Designing a nanobody against a Blautia HPr domain-containing protein

The site on this Blautia HPr domain-containing protein is largely nonpolar, with helical methionines, valines and isoleucines beside a strand. A binder has to cover these greasy side chains while satisfying the polar groups around them.

Target sequence: MCVQVCFKEVNEIVNFVNKVSEAPFQIDACYGSYMVDAKSIMGMMAIGAGKKVELKIYSDEGVGNLEQLIRTYAA

Starting nanobody: DVQLVESGGGLVQAGGSLRLSCAASGFTFSDYNMYWGRQAPGKGREWVSFIKKDGSSKAYASSVKGRFTISRDNAKNTLYLQMNNLKPEDTALYYCAKADLEDEELVVSWGQGTQVTVSS

All structures and binding effects here are computed, not measured. Numbering is sequential along each chain, and residues belong to the nanobody unless marked as the target's. Each variant is made from the reference, the best design so far, and compared with it.

1. Q: What do Y35F/A59W/L106S, one mutation in each CDR, do to the starting design? A: They are predicted to be damaging. In the reference, Y35 rests on target M42 and M45, L106 covers target M42 and G43, and A59 only grazes the surface. The variant has no reliable pose, but losing leucine's nonpolar cover may contribute.

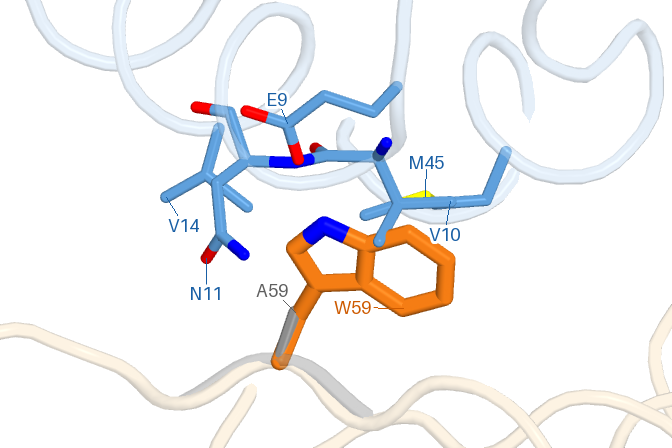
A59W is overlaid on the earlier pose near target V10, N11, V14 and M45, with the old side chain gray, the new one orange and target residues blue. Each close-up shows one of several predicted models, with close polar atoms joined by dashes; some don't hold up in repeat predictions, and the text doesn't count them.

2. Q: How does Y35L/F50R, in CDR1 and CDR2, fare? A: It is predicted to bind much more weakly. F50 lies against target V10 and M45, a methionine it shares with Y35. The new arrangement is uncertain, though a charged arginine probably suits this nonpolar patch poorly.

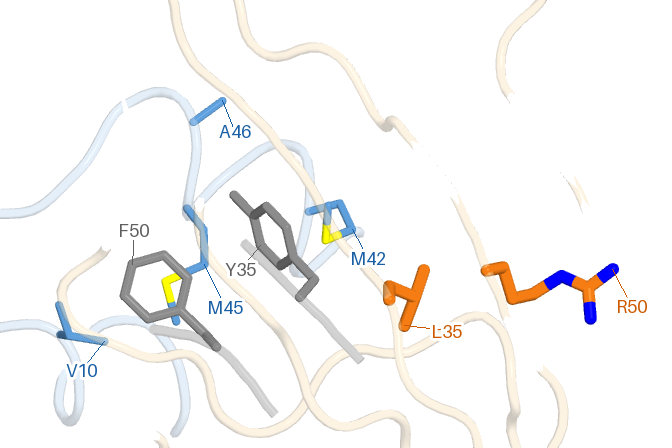
Y35L/F50R is shown with target V10, M42, M45 and A46.

3. Q: What about A59M/A99K/E104Y, in CDR2 and CDR3? A: The result is a large predicted loss. Both alanines made only glancing contact, while E104 leaned on target S33. Lysine might force charge against target M42, but without a dependable pose the cause stays open.

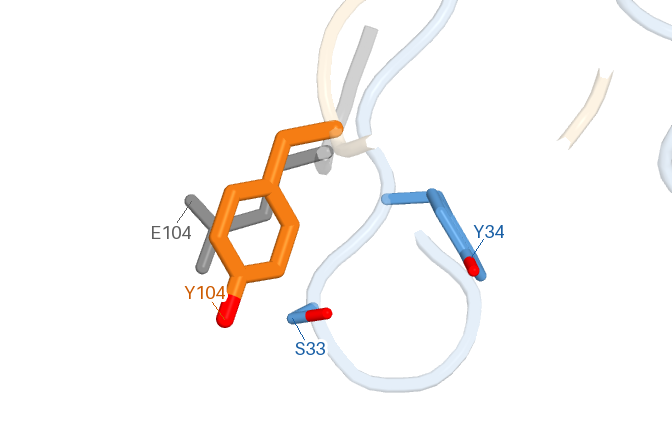
E104Y is overlaid on the earlier pose beside target S33 and Y34.

4. Q: Does D31S/K52E, in CDR1 and CDR2, alter predicted binding? A: It is predicted to be tolerated, with no clear change, so the reference stays. Position 31 has no lasting contact either way, and E52 merely brushes target V10, which may be why reversing its charge matters little.

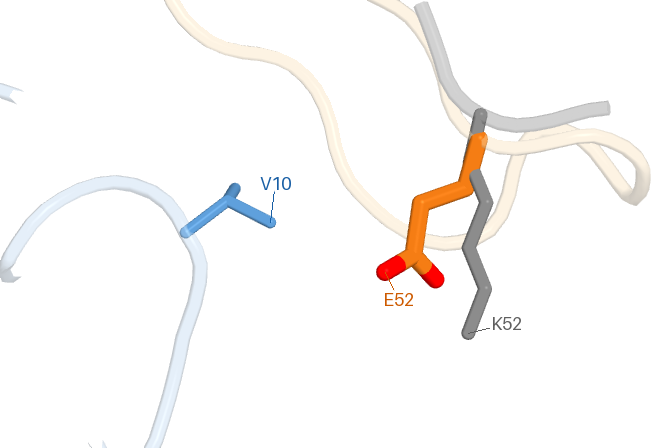
K52E is shown near target V10.

5. Q: What happens with D31S/K58T, in the same loops? A: It is about level by the score and is not kept. Position 31 again makes no steady contact, and threonine at 58 skims target V10 and N11 as lysine did.

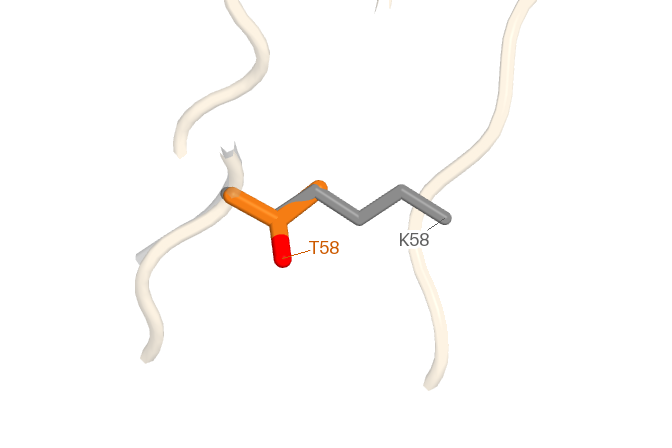
K58T is shown with no target residue close enough to draw.

6. Q: How does the CDR3 pair L101Y/E104D compare? A: It is expected to reduce affinity. L101 nestles among target Y34, A46 and I47, where tyrosine may be too bulky, and the shorter aspartate might fall short of target S33. No trustworthy pose is available to check either idea.

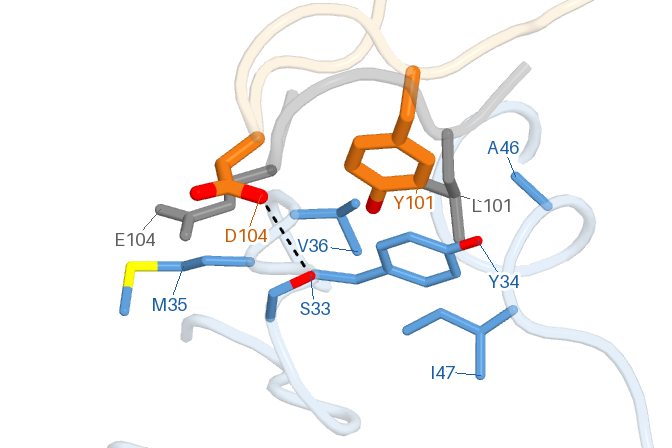
L101Y/E104D appears with target S33, Y34, A46 and I47.

7. Q: What follows from K52S/E105S, in CDR2 and CDR3? A: It is predicted to be advantageous and becomes the reference. Position 52 still lacks steady contact and 105 still grazes target Y34, but the unchanged S57 now settles against target V10. Removing two long charged side chains may let the loops seat better.

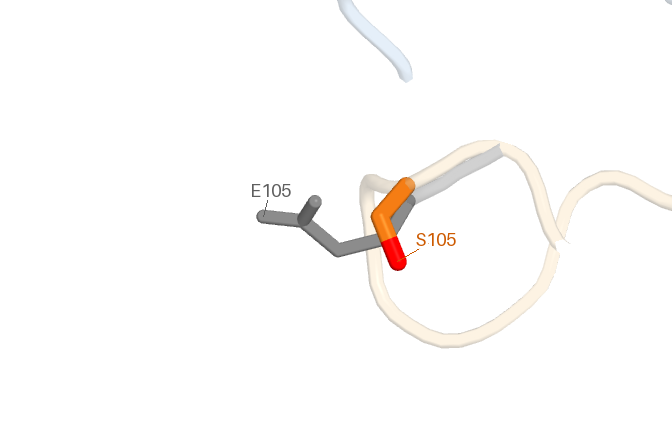
E105S is shown with no target residue within drawing range.

8. Q: How does Y35L/F50S, in CDR1 and CDR2, affect this reference? A: It is far inferior by the score. The original rings covered target V10, M42 and M45, and the variant cannot be placed confidently. Serine is probably too small and polar to stand in for F50, although Y35L may share the cost.

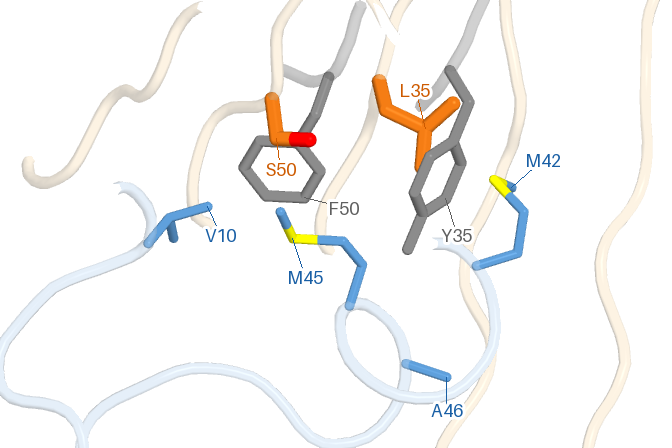
Y35L/F50S appears beside target V10, M42, M45 and A46.

9. Q: What is the effect of L101N/E104T in CDR3? A: Affinity is expected to fall sharply. The pose is unresolved, but asparagine's amide seems a poor substitute for leucine against target Y34, A46 and I47. Any effect of replacing E104 beside target S33 cannot be separated out.

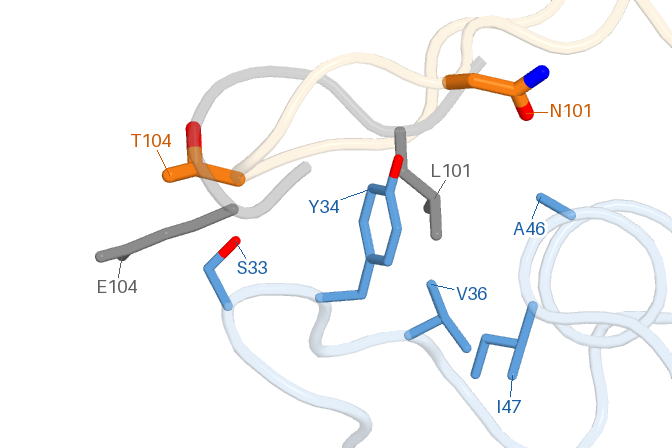
L101N/E104T is drawn with target S33, Y34, A46 and I47.

10. Q: Where does S57Q/V107H, in CDR2 and CDR3, lead? A: It is predicted to bind more tightly and is carried forward. Q57 keeps serine's contact with target V10 and adds a hydrogen bond to that residue's backbone, while A59 also closes in on the valine. Position 107 has no steady contact before or after, so glutamine's longer reach is the likelier explanation, though it is not tested alone.

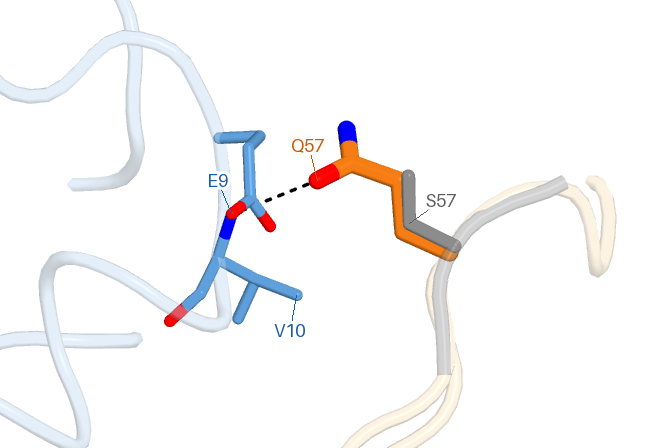
S57Q is shown with target E9 and V10.

11. Q: What does F50N/E104L do in those same loops? A: It is predicted to be severely damaging. In this reference, E104 touches target S33 and forms a main-chain hydrogen bond with target M35. No convincing pose emerges, but trading the F50 ring for a small amide plausibly uncovers target V10 and M45.

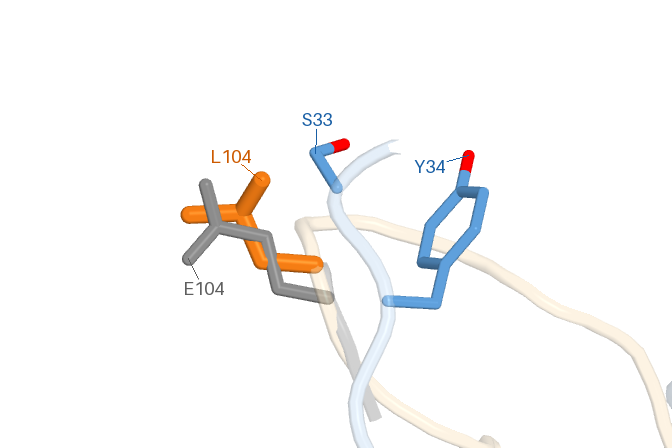
E104L appears next to target S33 and Y34.

12. Q: How does Y35N/E104R/S105N, in CDR1 and CDR3, perform? A: It brings a predicted gain and becomes the reference. N35 retains target M42 but gives up target M45. R104 keeps the backbone bond to target M35 while leaving target S33, N105 remains peripheral, and A59 eases off target V10. These contacts do not explain the gain.

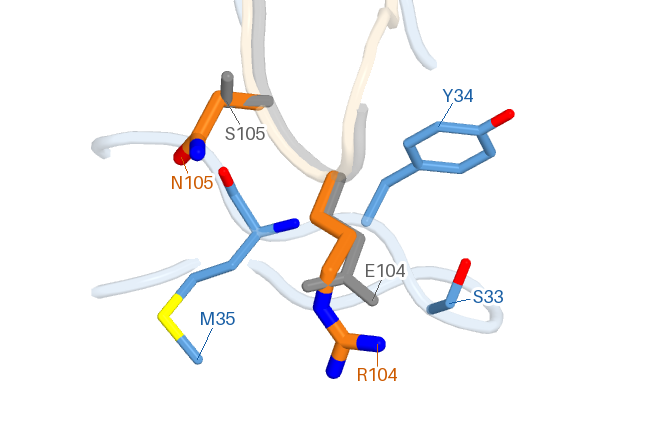
E104R/S105N is drawn with target S33, Y34 and M35.

13. Q: What comes of Q57D/K58R in CDR2? A: The variant is predicted to bind more weakly. D57 still touches target V10 but loses the hydrogen bond, perhaps because aspartate is shorter and lacks glutamine's donor group. The bond from the backbone at 58 to target N11 also disappears.

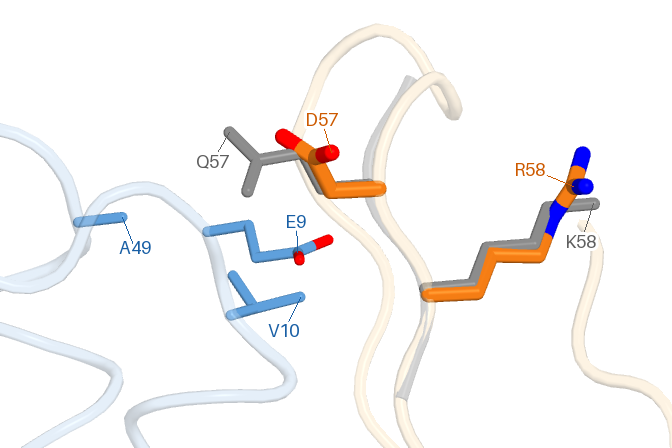
Q57D/K58R is shown with target E9, V10 and A49.

14. Q: How does F50W/L106D, in CDR2 and CDR3, turn out? A: It is expected to reduce affinity greatly. W50 still covers target V10 and M45, but D106 lets go of target M42 and G43. A97 and A99 take up contact with that methionine as V108 loses it, and the hydrogen bonds from Q57 and K58 vanish. The larger ring, the new charge or both may shift the interface.

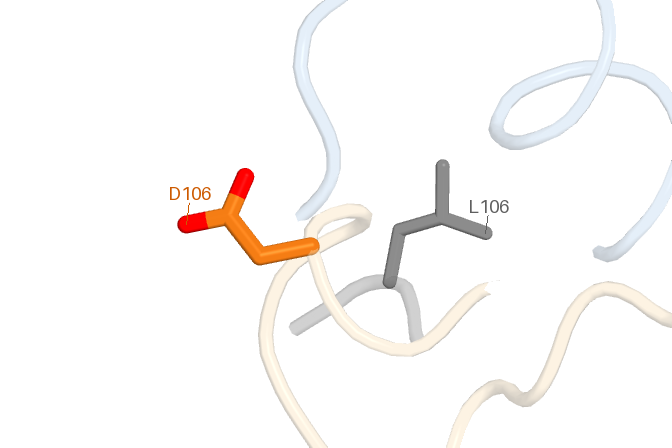
L106D is shown with the old binder overlaid on the new pose and no target residue near enough to draw.

15. Q: And E102P/L106D, both in CDR3? A: The predicted loss is large. P102, like the glutamate it replaces, only skirts the target. D106 again leaves target M42 and G43, and R104 loses its backbone bond to target M35. A carboxylate probably fits this nonpolar spot badly, though proline could also distort the loop.

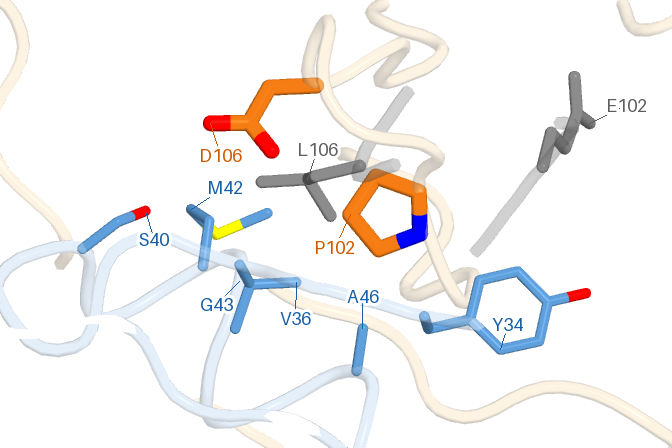
E102P/L106D appears with target Y34, V36, M42 and G43.

16. Q: What does N35R/F50E/L101W, spanning all the CDRs, produce? A: Much weaker binding is predicted. The replaced residues together contacted target V10, Y34, M42, M45, A46 and I47. With no reliable pose, charge at 35 and 50 and crowding at 101 all remain possible causes.

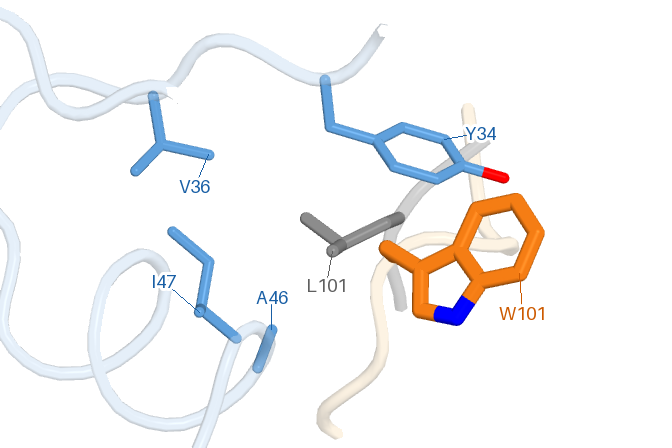
L101W is overlaid on the earlier pose among target Y34, V36, A46 and I47.

The best design is variant 12, which carries Y35N/K52S/S57Q/E104R/E105N/V107H. It is far superior to the start by the score, and its interface is modelled with confidence.

Final sequence: DVQLVESGGGLVQAGGSLRLSCAASGFTFSDYNMNWGRQAPGKGREWVSFISKDGSQKAYASSVKGRFTISRDNAKNTLYLQMNNLKPEDTALYYCAKADLEDRNLHVSWGQGTQVTVSS

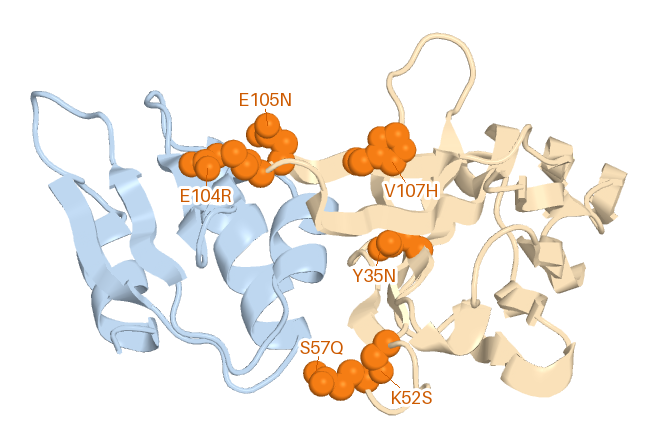
The final complex shows the target in pale blue and the binder in pale orange, with side chains that differ from the start as orange spheres.

For this target, the predictions favor a closely fitted hydrophobic core. F50 covers target V10 and M45, L101 meets target Y34, A46 and I47, and L106 lies over target M42 and G43. W47, V108 and W110, never mutated here, also gather around target M42.

Around that core, the predictions favor hydrogen bonds: from glutamine at 57 to the backbone of target V10, and from the main chain at 58 and 104 to target N11 and M35, respectively. Position 35 need not be aromatic, since the best design has asparagine there, and 31, 52 and 105 accept different polar residues.

They disfavor polar or charged replacements at 50, 101 and 106, as well as bulkier rings at 50 and 101. Every such mutation came with others, so this advice rests on the repeated pattern across variants.